The target is an ArsR family transcriptional regulator from Mucilaginibacter.

Target sequence: MNSTNRSFIEAHKSLQVPNCFAKVSCTQDKVIFALSQLKQATVADIAEKLSEFEPSVNAYTHQKNAAEVLDYLFARGMVKITRLNGELSYNLVE

Starting minibinder sequence: SERDELMFEAGPATVDTLIRILEKNPLPPEVEREALQDIARFVIRAYALGLRFPELRDEAERFLRSLPESIREVLREEFGLSPAD

Structure prediction before any mutation:
């Protein structure tokens, strides 16, 4: 129950994206979901993934949303940053 | 702070992305202006960091010089900025 359940819970956390269209955290959950799919991604990579999910939202809004969410998550220790060729790449903290 | 350093290091790539978005996408005027304001904020930060920290000055000047002339003109006309002058 202990170690196996912990690993299962952690996998569920990384895959759980609330399908919340009426709540204030919906944008945050979408960014987290996109990053979980990409594993490691720049802001532009996440914005592109979001454009695939919501093509009616303009590219600037996706870029801004991803950047703001990642900045917030970094400040709370929920993402790691890796420096790659003058860019910042993000991954979820496990 | 570490956050300020990371934002500065990511600034040029972020500005390049914003410029590409502006060039490739018809945006509502209010959204276009918001994107230009974001570029202006990065420019102001780069200028300020280059003045305050000598070790960042060459990088800041290189970034400011790399801005397309069309962007520099918009920043001058709309926001009163003269980067890399």
């Amino acid at each position: 129950m202990n170690s196996t359940n912990r690993s299962f819970i952690e996998a569920h956390k990384s895959l759980q994206v609330p399908n919340c269209f009426a709540k204030v955290s919906c944008t945050q959950d979408k960014v987290i979901f996109a990053l979980s799919q990409l594993k490691q991604a720049t802001v532009a990579d996440i914005a592109e993934k979001l454009s695939e999910f919501e093509p009616s939202v303009n590219a600037y809004t996706h870029q801004k949303n991803a950047a703001e969410v990642l900045d917030y998550l970094f400040a709370r220790g929920m993402v790691k940053i890796t420096r790659l060729n003058g860019e910042l790449s993000y991954n979820l903290v496990e | 702070s570490e956050r300020d350093e990371l934002m500065f290091e990511a600034g040029p790539a972020t500005v390049d992305t914003l410029i590409r978005i502006l060039e490739k996408n018809p945006l509502p005027p209010e959204v276009e202006r918001e994107a230009l304001q974001d570029i202006a904020r990065f420019v102001i930060r780069a200028y300020a960091l280059g003045l305050r920290f000598p070790e960042l000055r060459d990088e800041a000047e290189r970034f400011l010089r790399s801005l397309p002339e069309s962007i520099r003109e918009v920043l001058r006309e709309e926001f009163g900025l003269s980067p890399a002058d």

All structures and binding outcomes here are computed predictions, and none comes from an experiment.

## Mutant 1: Arg3 to Thr

With binder Arg3 changed to Thr, the interface is predicted to bind far better. In helix 1, Arg3 forms a salt bridge with target Asp71, whereas Thr3 rests against target Phe74. The binder shifts, giving up some contacts and gaining others, including Met7 with target Phe74 and Thr14 with target Ala67. The shorter side chain may permit this seating. This mutant becomes the baseline.

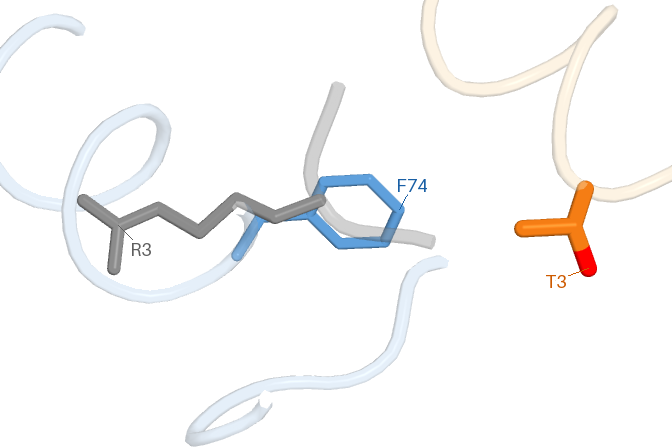
Arg3 to Thr beside target Phe74, overlaid in the new pose, with the old side chain gray, the new one orange and target residues blue. These views use one predicted model apiece and draw its polar contacts as dashes; a bond that most other predictions lack is treated as absent in the text.

## Mutant 2: Asp38 to Glu

Changing binder Asp38 to Glu likely disfavors complex formation strongly. Asp38, in helix 2, lies against target Lys64, but the mutant cannot be placed reliably on the target. The charge is unchanged, so the extra length may be at fault. Asp38 stays.

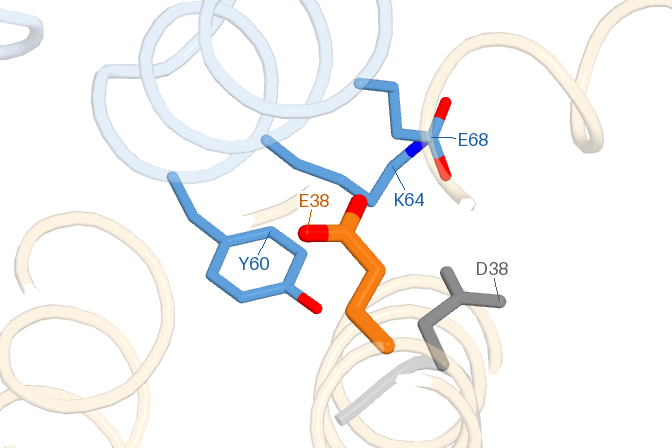
Asp38 to Glu on the baseline pose, with target Tyr60, Lys64 and Glu68.

## Mutant 3: Met7 to Gln

Consider binder Met7 to Gln. Relative to the baseline, predicted affinity is lowered. Met7, in helix 1, contacts target Phe74; Gln7 finds no lasting partner, and the binder sits differently. A polar amide probably suits the aromatic ring less well than methionine does. Met7 stays.

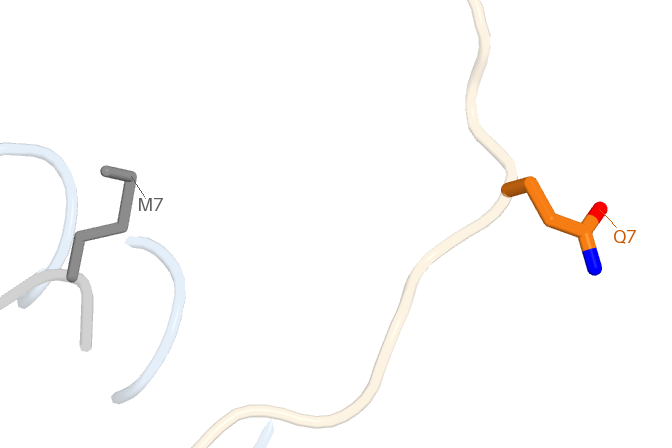
Met7 to Gln, with the old binder laid onto the new pose.

## Mutant 4: Leu18 to Glu

With binder Leu18 changed to Glu, predicted binding is about the same. Leu18, in helix 1, nestles against target Tyr60, Gln63 and Lys64. Glu18 holds none of these contacts, and the pose changes. The contacts do not explain why this costs so little. The baseline keeps Leu18.

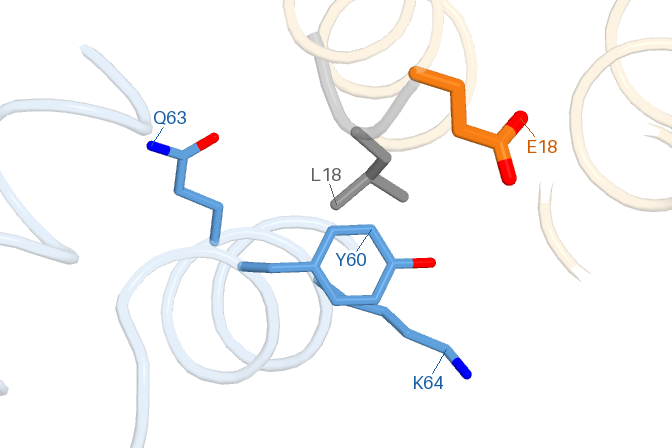
Leu18 to Glu, with target Tyr60, Gln63 and Lys64.

## Mutant 5: Gly11 to Leu

Changing binder Gly11 to Leu likely favors complex formation strongly. Gly11 has no consistent contact, while Leu11 reaches target Asp71. Binder Met7 also meets that aspartate, and binder Leu6 trades target Arg83 for Thr82 and Leu88. Leucine may both fill a gap and steady helix 1, since it is a better helix former than glycine. The change joins the baseline.

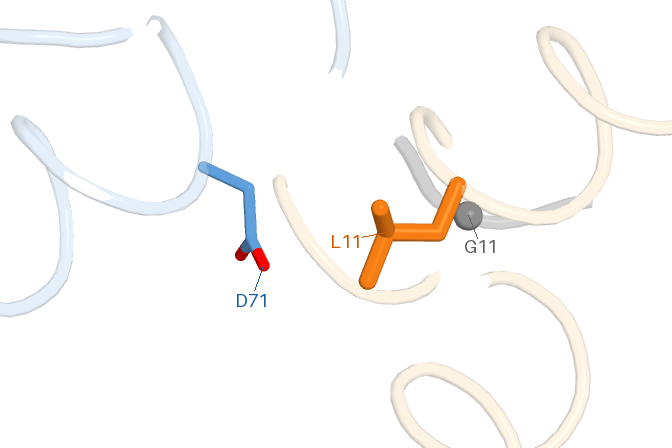
Gly11 to Leu, with target Asp71.

## Mutant 6: Phe42 to Ile

Consider binder Phe42 to Ile. Predicted affinity falls far below the baseline. From helix 2, Phe42 covers target Lys64, Ala67 and Glu68, none of which Ile42 holds. Binder Leu6 and Leu11 also lose contacts, suggesting that the broad ring helps seat helix 1 as well. Phe42 stays.

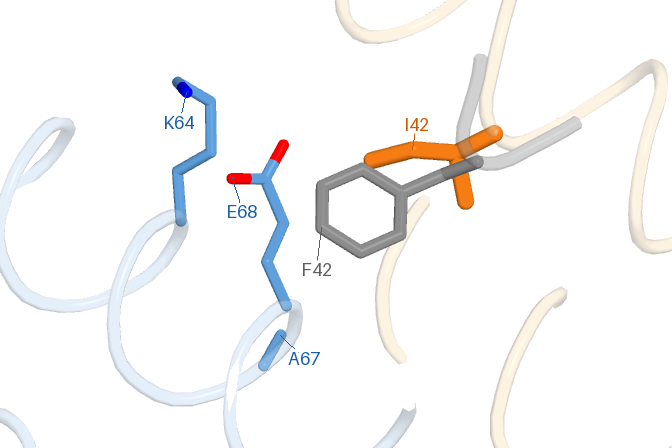
Phe42 to Ile, with target Lys64, Ala67 and Glu68.

## Mutant 7: Asp38 to Val

With binder Asp38 changed to Val, the interface is predicted to bind far worse. Asp38 touches target Lys64, whereas the mutant has no dependable bound arrangement. Valine removes the negative charge near that lysine. Taken with the glutamate result, this suggests that both charge and shape matter. Asp38 is retained.

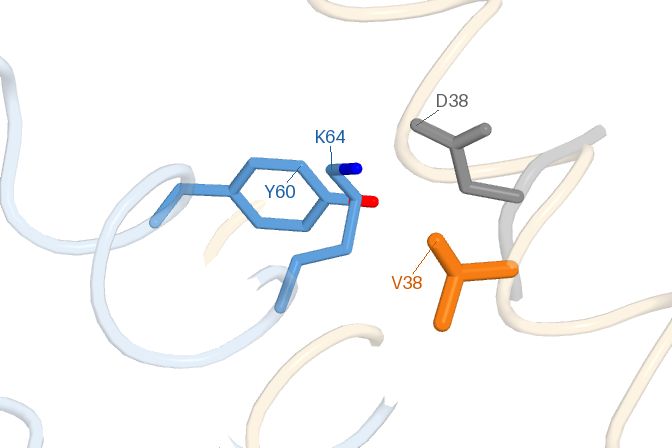
Asp38 to Val on the baseline pose, with target Tyr60 and Lys64.

## Mutant 8: Thr3 to Ala and Ala13 to Arg

Changing binder Thr3 to Ala and Ala13 to Arg likely favors complex formation. Ala3 keeps the contact with target Phe74. Farther along helix 1, where Ala13 has no regular partner, Arg13 lies against target Leu88 and hydrogen bonds to the backbone of target Gly86, despite the like charge of target Arg83 nearby. Binder Leu6 and Ala10 gain contacts with target Arg83 and Leu88, respectively. Neither change is tested alone, so the credit cannot be divided. Both join the baseline.

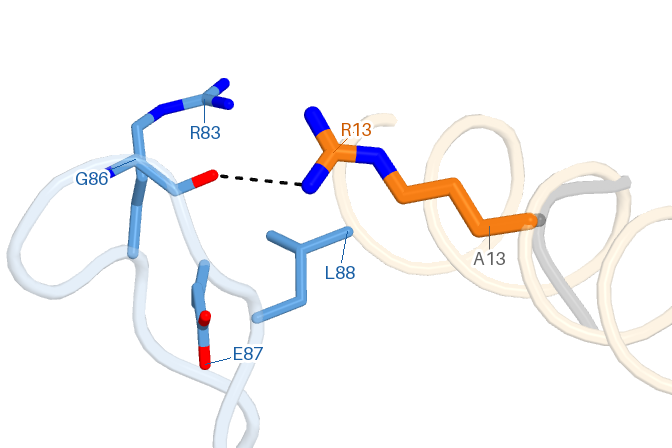
Ala13 to Arg, with target Arg83, Gly86, Glu87 and Leu88.

## Mutant 9: Asp58 to Glu

Consider binder Asp58 to Glu. Predicted affinity stays roughly level with the baseline. Neither side chain engages the target from this helix 3 position, which probably explains the indifference. Asp58 stays.

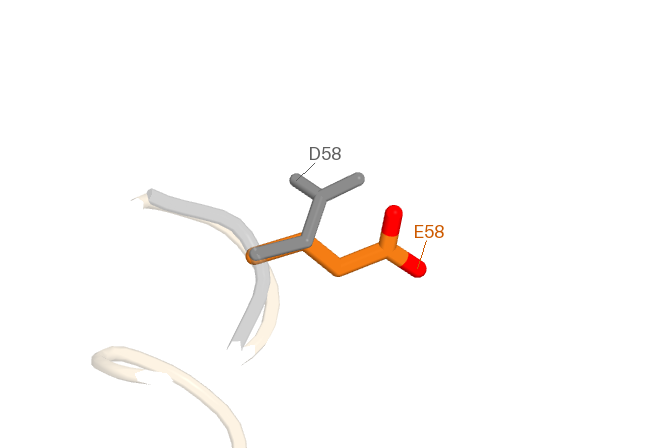
Asp58 to Glu, with no target residue near enough to draw.

## Mutant 10: Ala3 to Ile and Ala10 to Met

With binder Ala3 changed to Ile and Ala10 to Met, predicted binding is far worse. These helix 1 alanines touch target Phe74 and Leu88, respectively, and the mutant's placement is uncertain. Added bulk may crowd a close fit at either site. Both alanines stay.

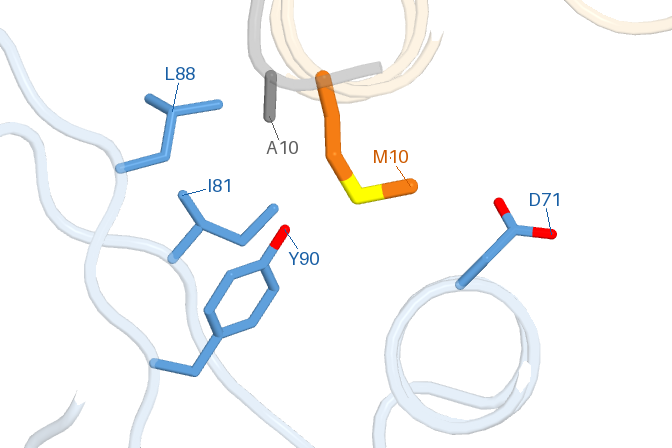
Ala10 to Met, with target Asp71, Ile81, Leu88 and Tyr90.

## Mutant 11: Ala3 to Leu and Arg45 to Trp

Changing binder Ala3 to Leu and Arg45 to Trp likely disfavors complex formation strongly. In the baseline, Ala3 meets target Phe74, and Arg45, in helix 2, forms a salt bridge with target Asp71. No trustworthy complex emerges for the mutant. The lost charge, the added bulk or both could be responsible. Neither change is kept.

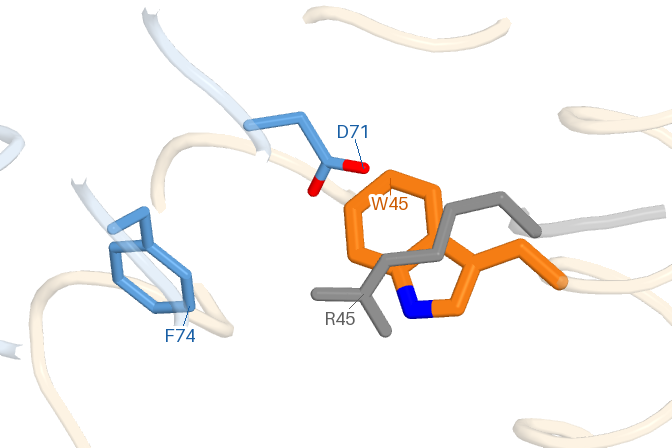
Arg45 to Trp on the baseline pose, with target Asp71 and Phe74.

## Mutant 12: Met7 to Leu

Consider binder Met7 to Leu. Relative to the baseline, predicted affinity is lowered. Met7 now contacts target Phe74 and Tyr90; Leu7 keeps the first but swaps the second for target Ile81. Binder Asp38 also comes near the like charge of target Glu68. Methionine's flexible, unbranched chain may fit better here, and it stays.

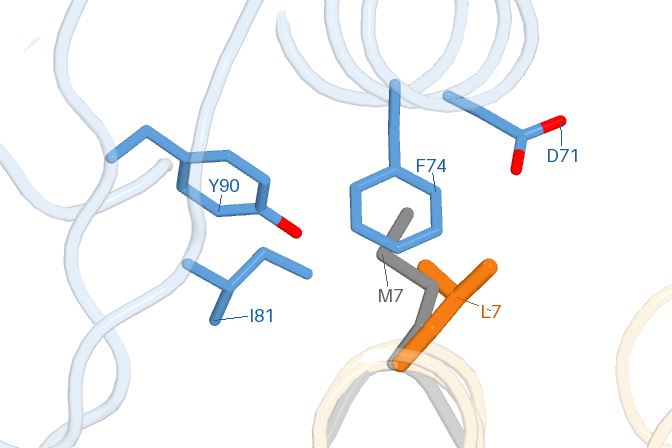
Met7 to Leu, with target Asp71, Phe74, Ile81 and Tyr90.

## Mutant 13: Phe42 to Asn

With binder Phe42 changed to Asn, the interface is predicted to bind far worse. Where the ring spans target Lys64, Ala67 and Glu68, Asn42 only grazes the last. A few contacts form elsewhere, but helix 1 loses others with target Leu88 and Tyr90. Nonpolar and polar replacements both fare badly, pointing to the ring's size and shape. Phe42 is retained.

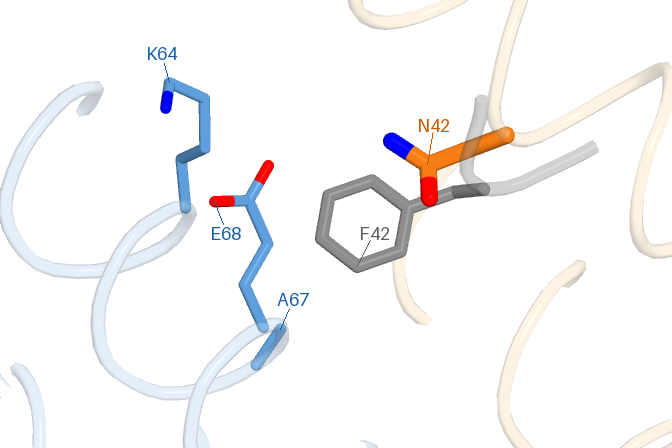
Phe42 to Asn, with target Lys64, Ala67 and Glu68.

## Mutant 14: Arg45 to Ile

Changing binder Arg45 to Ile likely disfavors complex formation strongly. The packing and salt bridge with target Asp71 disappear, and Ile45 finds no substitute. Binder Ile39 settles against target Tyr60, but helix 1 again loses contacts with target Leu88 and Tyr90. Arginine's reach and charge appear to matter, and it stays.

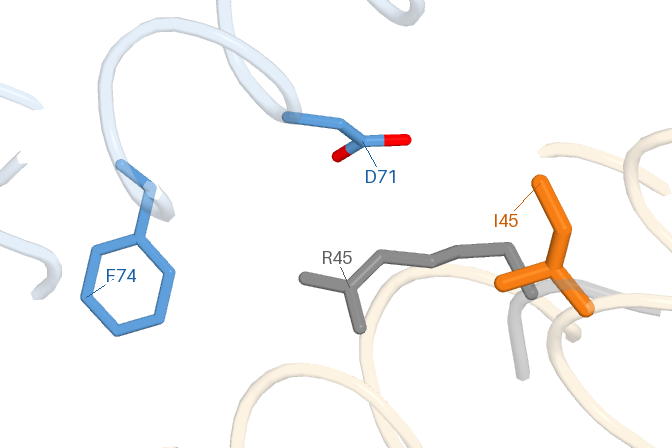
Arg45 to Ile, with target Asp71 and Phe74.

## Mutant 15: Asn25 to His and Glu34 to Gln

Consider binder Asn25 to His with Glu34 to Gln. Predicted affinity is about that of the baseline. Neither position 25, in a loop, nor position 34, in helix 2, keeps in contact with the target before or after the change. The baseline is unchanged.

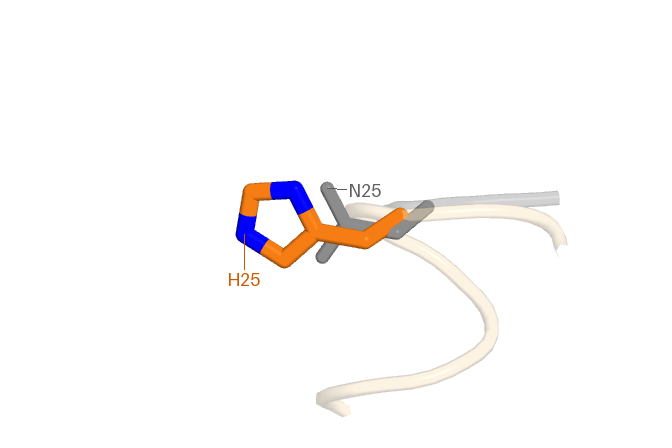
Asn25 to His, with no target residue near enough to draw.

## Mutant 16: Glu5 to Arg and Asp38 to Glu

With binder Glu5 changed to Arg and Asp38 to Glu, predicted binding is far worse. Glu5, in helix 1, has no persistent target partner, while Asp38 meets target Lys64. The mutant cannot be positioned with confidence. Asp38 to Glu does the same alone on an earlier baseline, so it may suffice, leaving the effect of Arg5 unknown. Neither is kept.

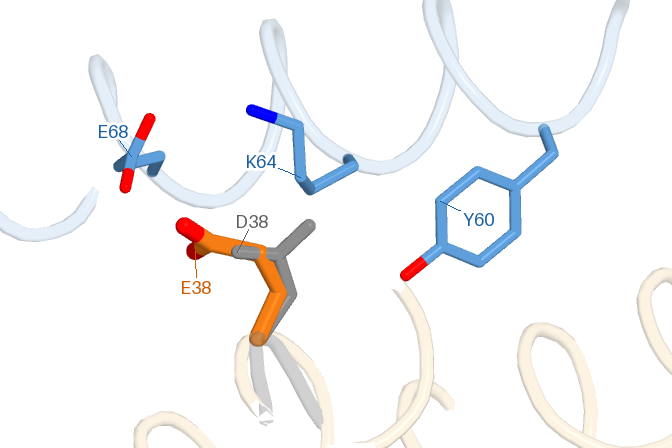
Asp38 to Glu on the baseline pose, with target Tyr60, Lys64 and Glu68.

## Mutant 17: Asp4 to Met

Changing binder Asp4 to Met likely disfavors complex formation strongly. Asp4, near the start of helix 1, only brushes target Phe74, yet the mutant has no reliable placement. So slight a contact does not explain the loss. Asp4 stays.

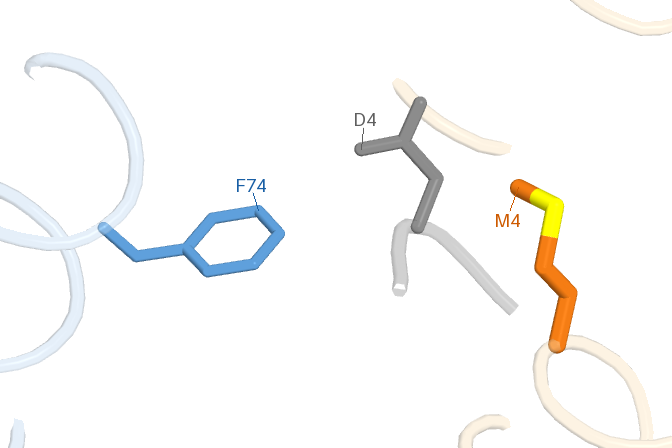
Asp4 to Met on the baseline pose, with target Phe74.

## Mutant 18: Ile39 to Ser

Consider binder Ile39 to Ser. Predicted affinity drops far below the baseline. Ile39 just skims target Tyr60, and with serine the bound arrangement becomes uncertain. Isoleucine may support helix 2 within the binder's own fold, though the target contacts cannot establish this. Ile39 stays.

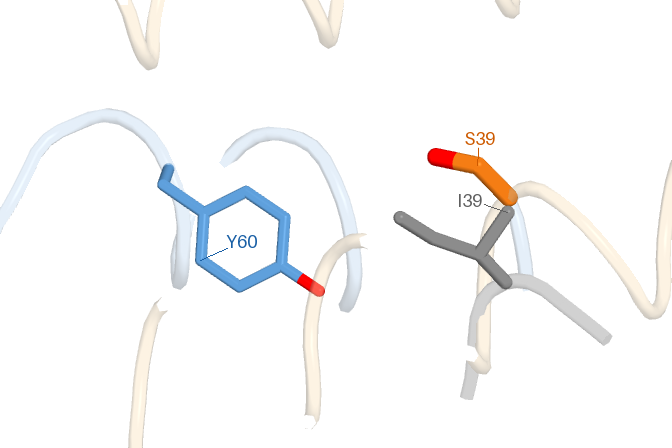
Ile39 to Ser, with target Tyr60.

## What the predictions favor

The best design is mutant 8, predicted to bind far better than the start. Its net changes are Arg3 to Ala, Gly11 to Leu and Ala13 to Arg.

Final sequence: SEADELMFEALPRTVDTLIRILEKNPLPPEVEREALQDIARFVIRAYALGLRFPELRDEAERFLRSLPESIREVLREEFGLSPAD

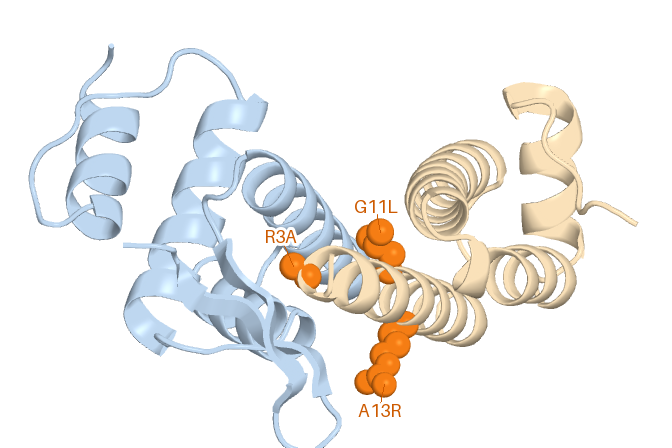
The final complex, with the target pale blue, the binder pale orange and side chains that differ from the start as orange spheres.

On binder helix 1, the predictions favor a small residue at position 3 against target Phe74, and methionine at 7 against target Phe74 and Tyr90. They prefer leucine to glycine at 11, although its contact with target Asp71 does not persist in the final model. Binder Leu6, Glu9, Ala10 and Arg13 gather around target Leu88, with Glu9 also pairing with target Arg83. Binder Leu18, Ile21 and Leu22 cover target Tyr60, though position 18 tolerates glutamate in another pose.

On binder helix 2, they favor a short acid at 38 beside target Lys64, an aromatic ring at 42 across target Lys64, Ala67 and Glu68, and a long cation at 45 for target Asp71.

They argue against replacing those three binder residues, enlarging positions 3 and 10 together, or assuming that lightly contacting residues such as binder Asp4 and Ile39 are free to change.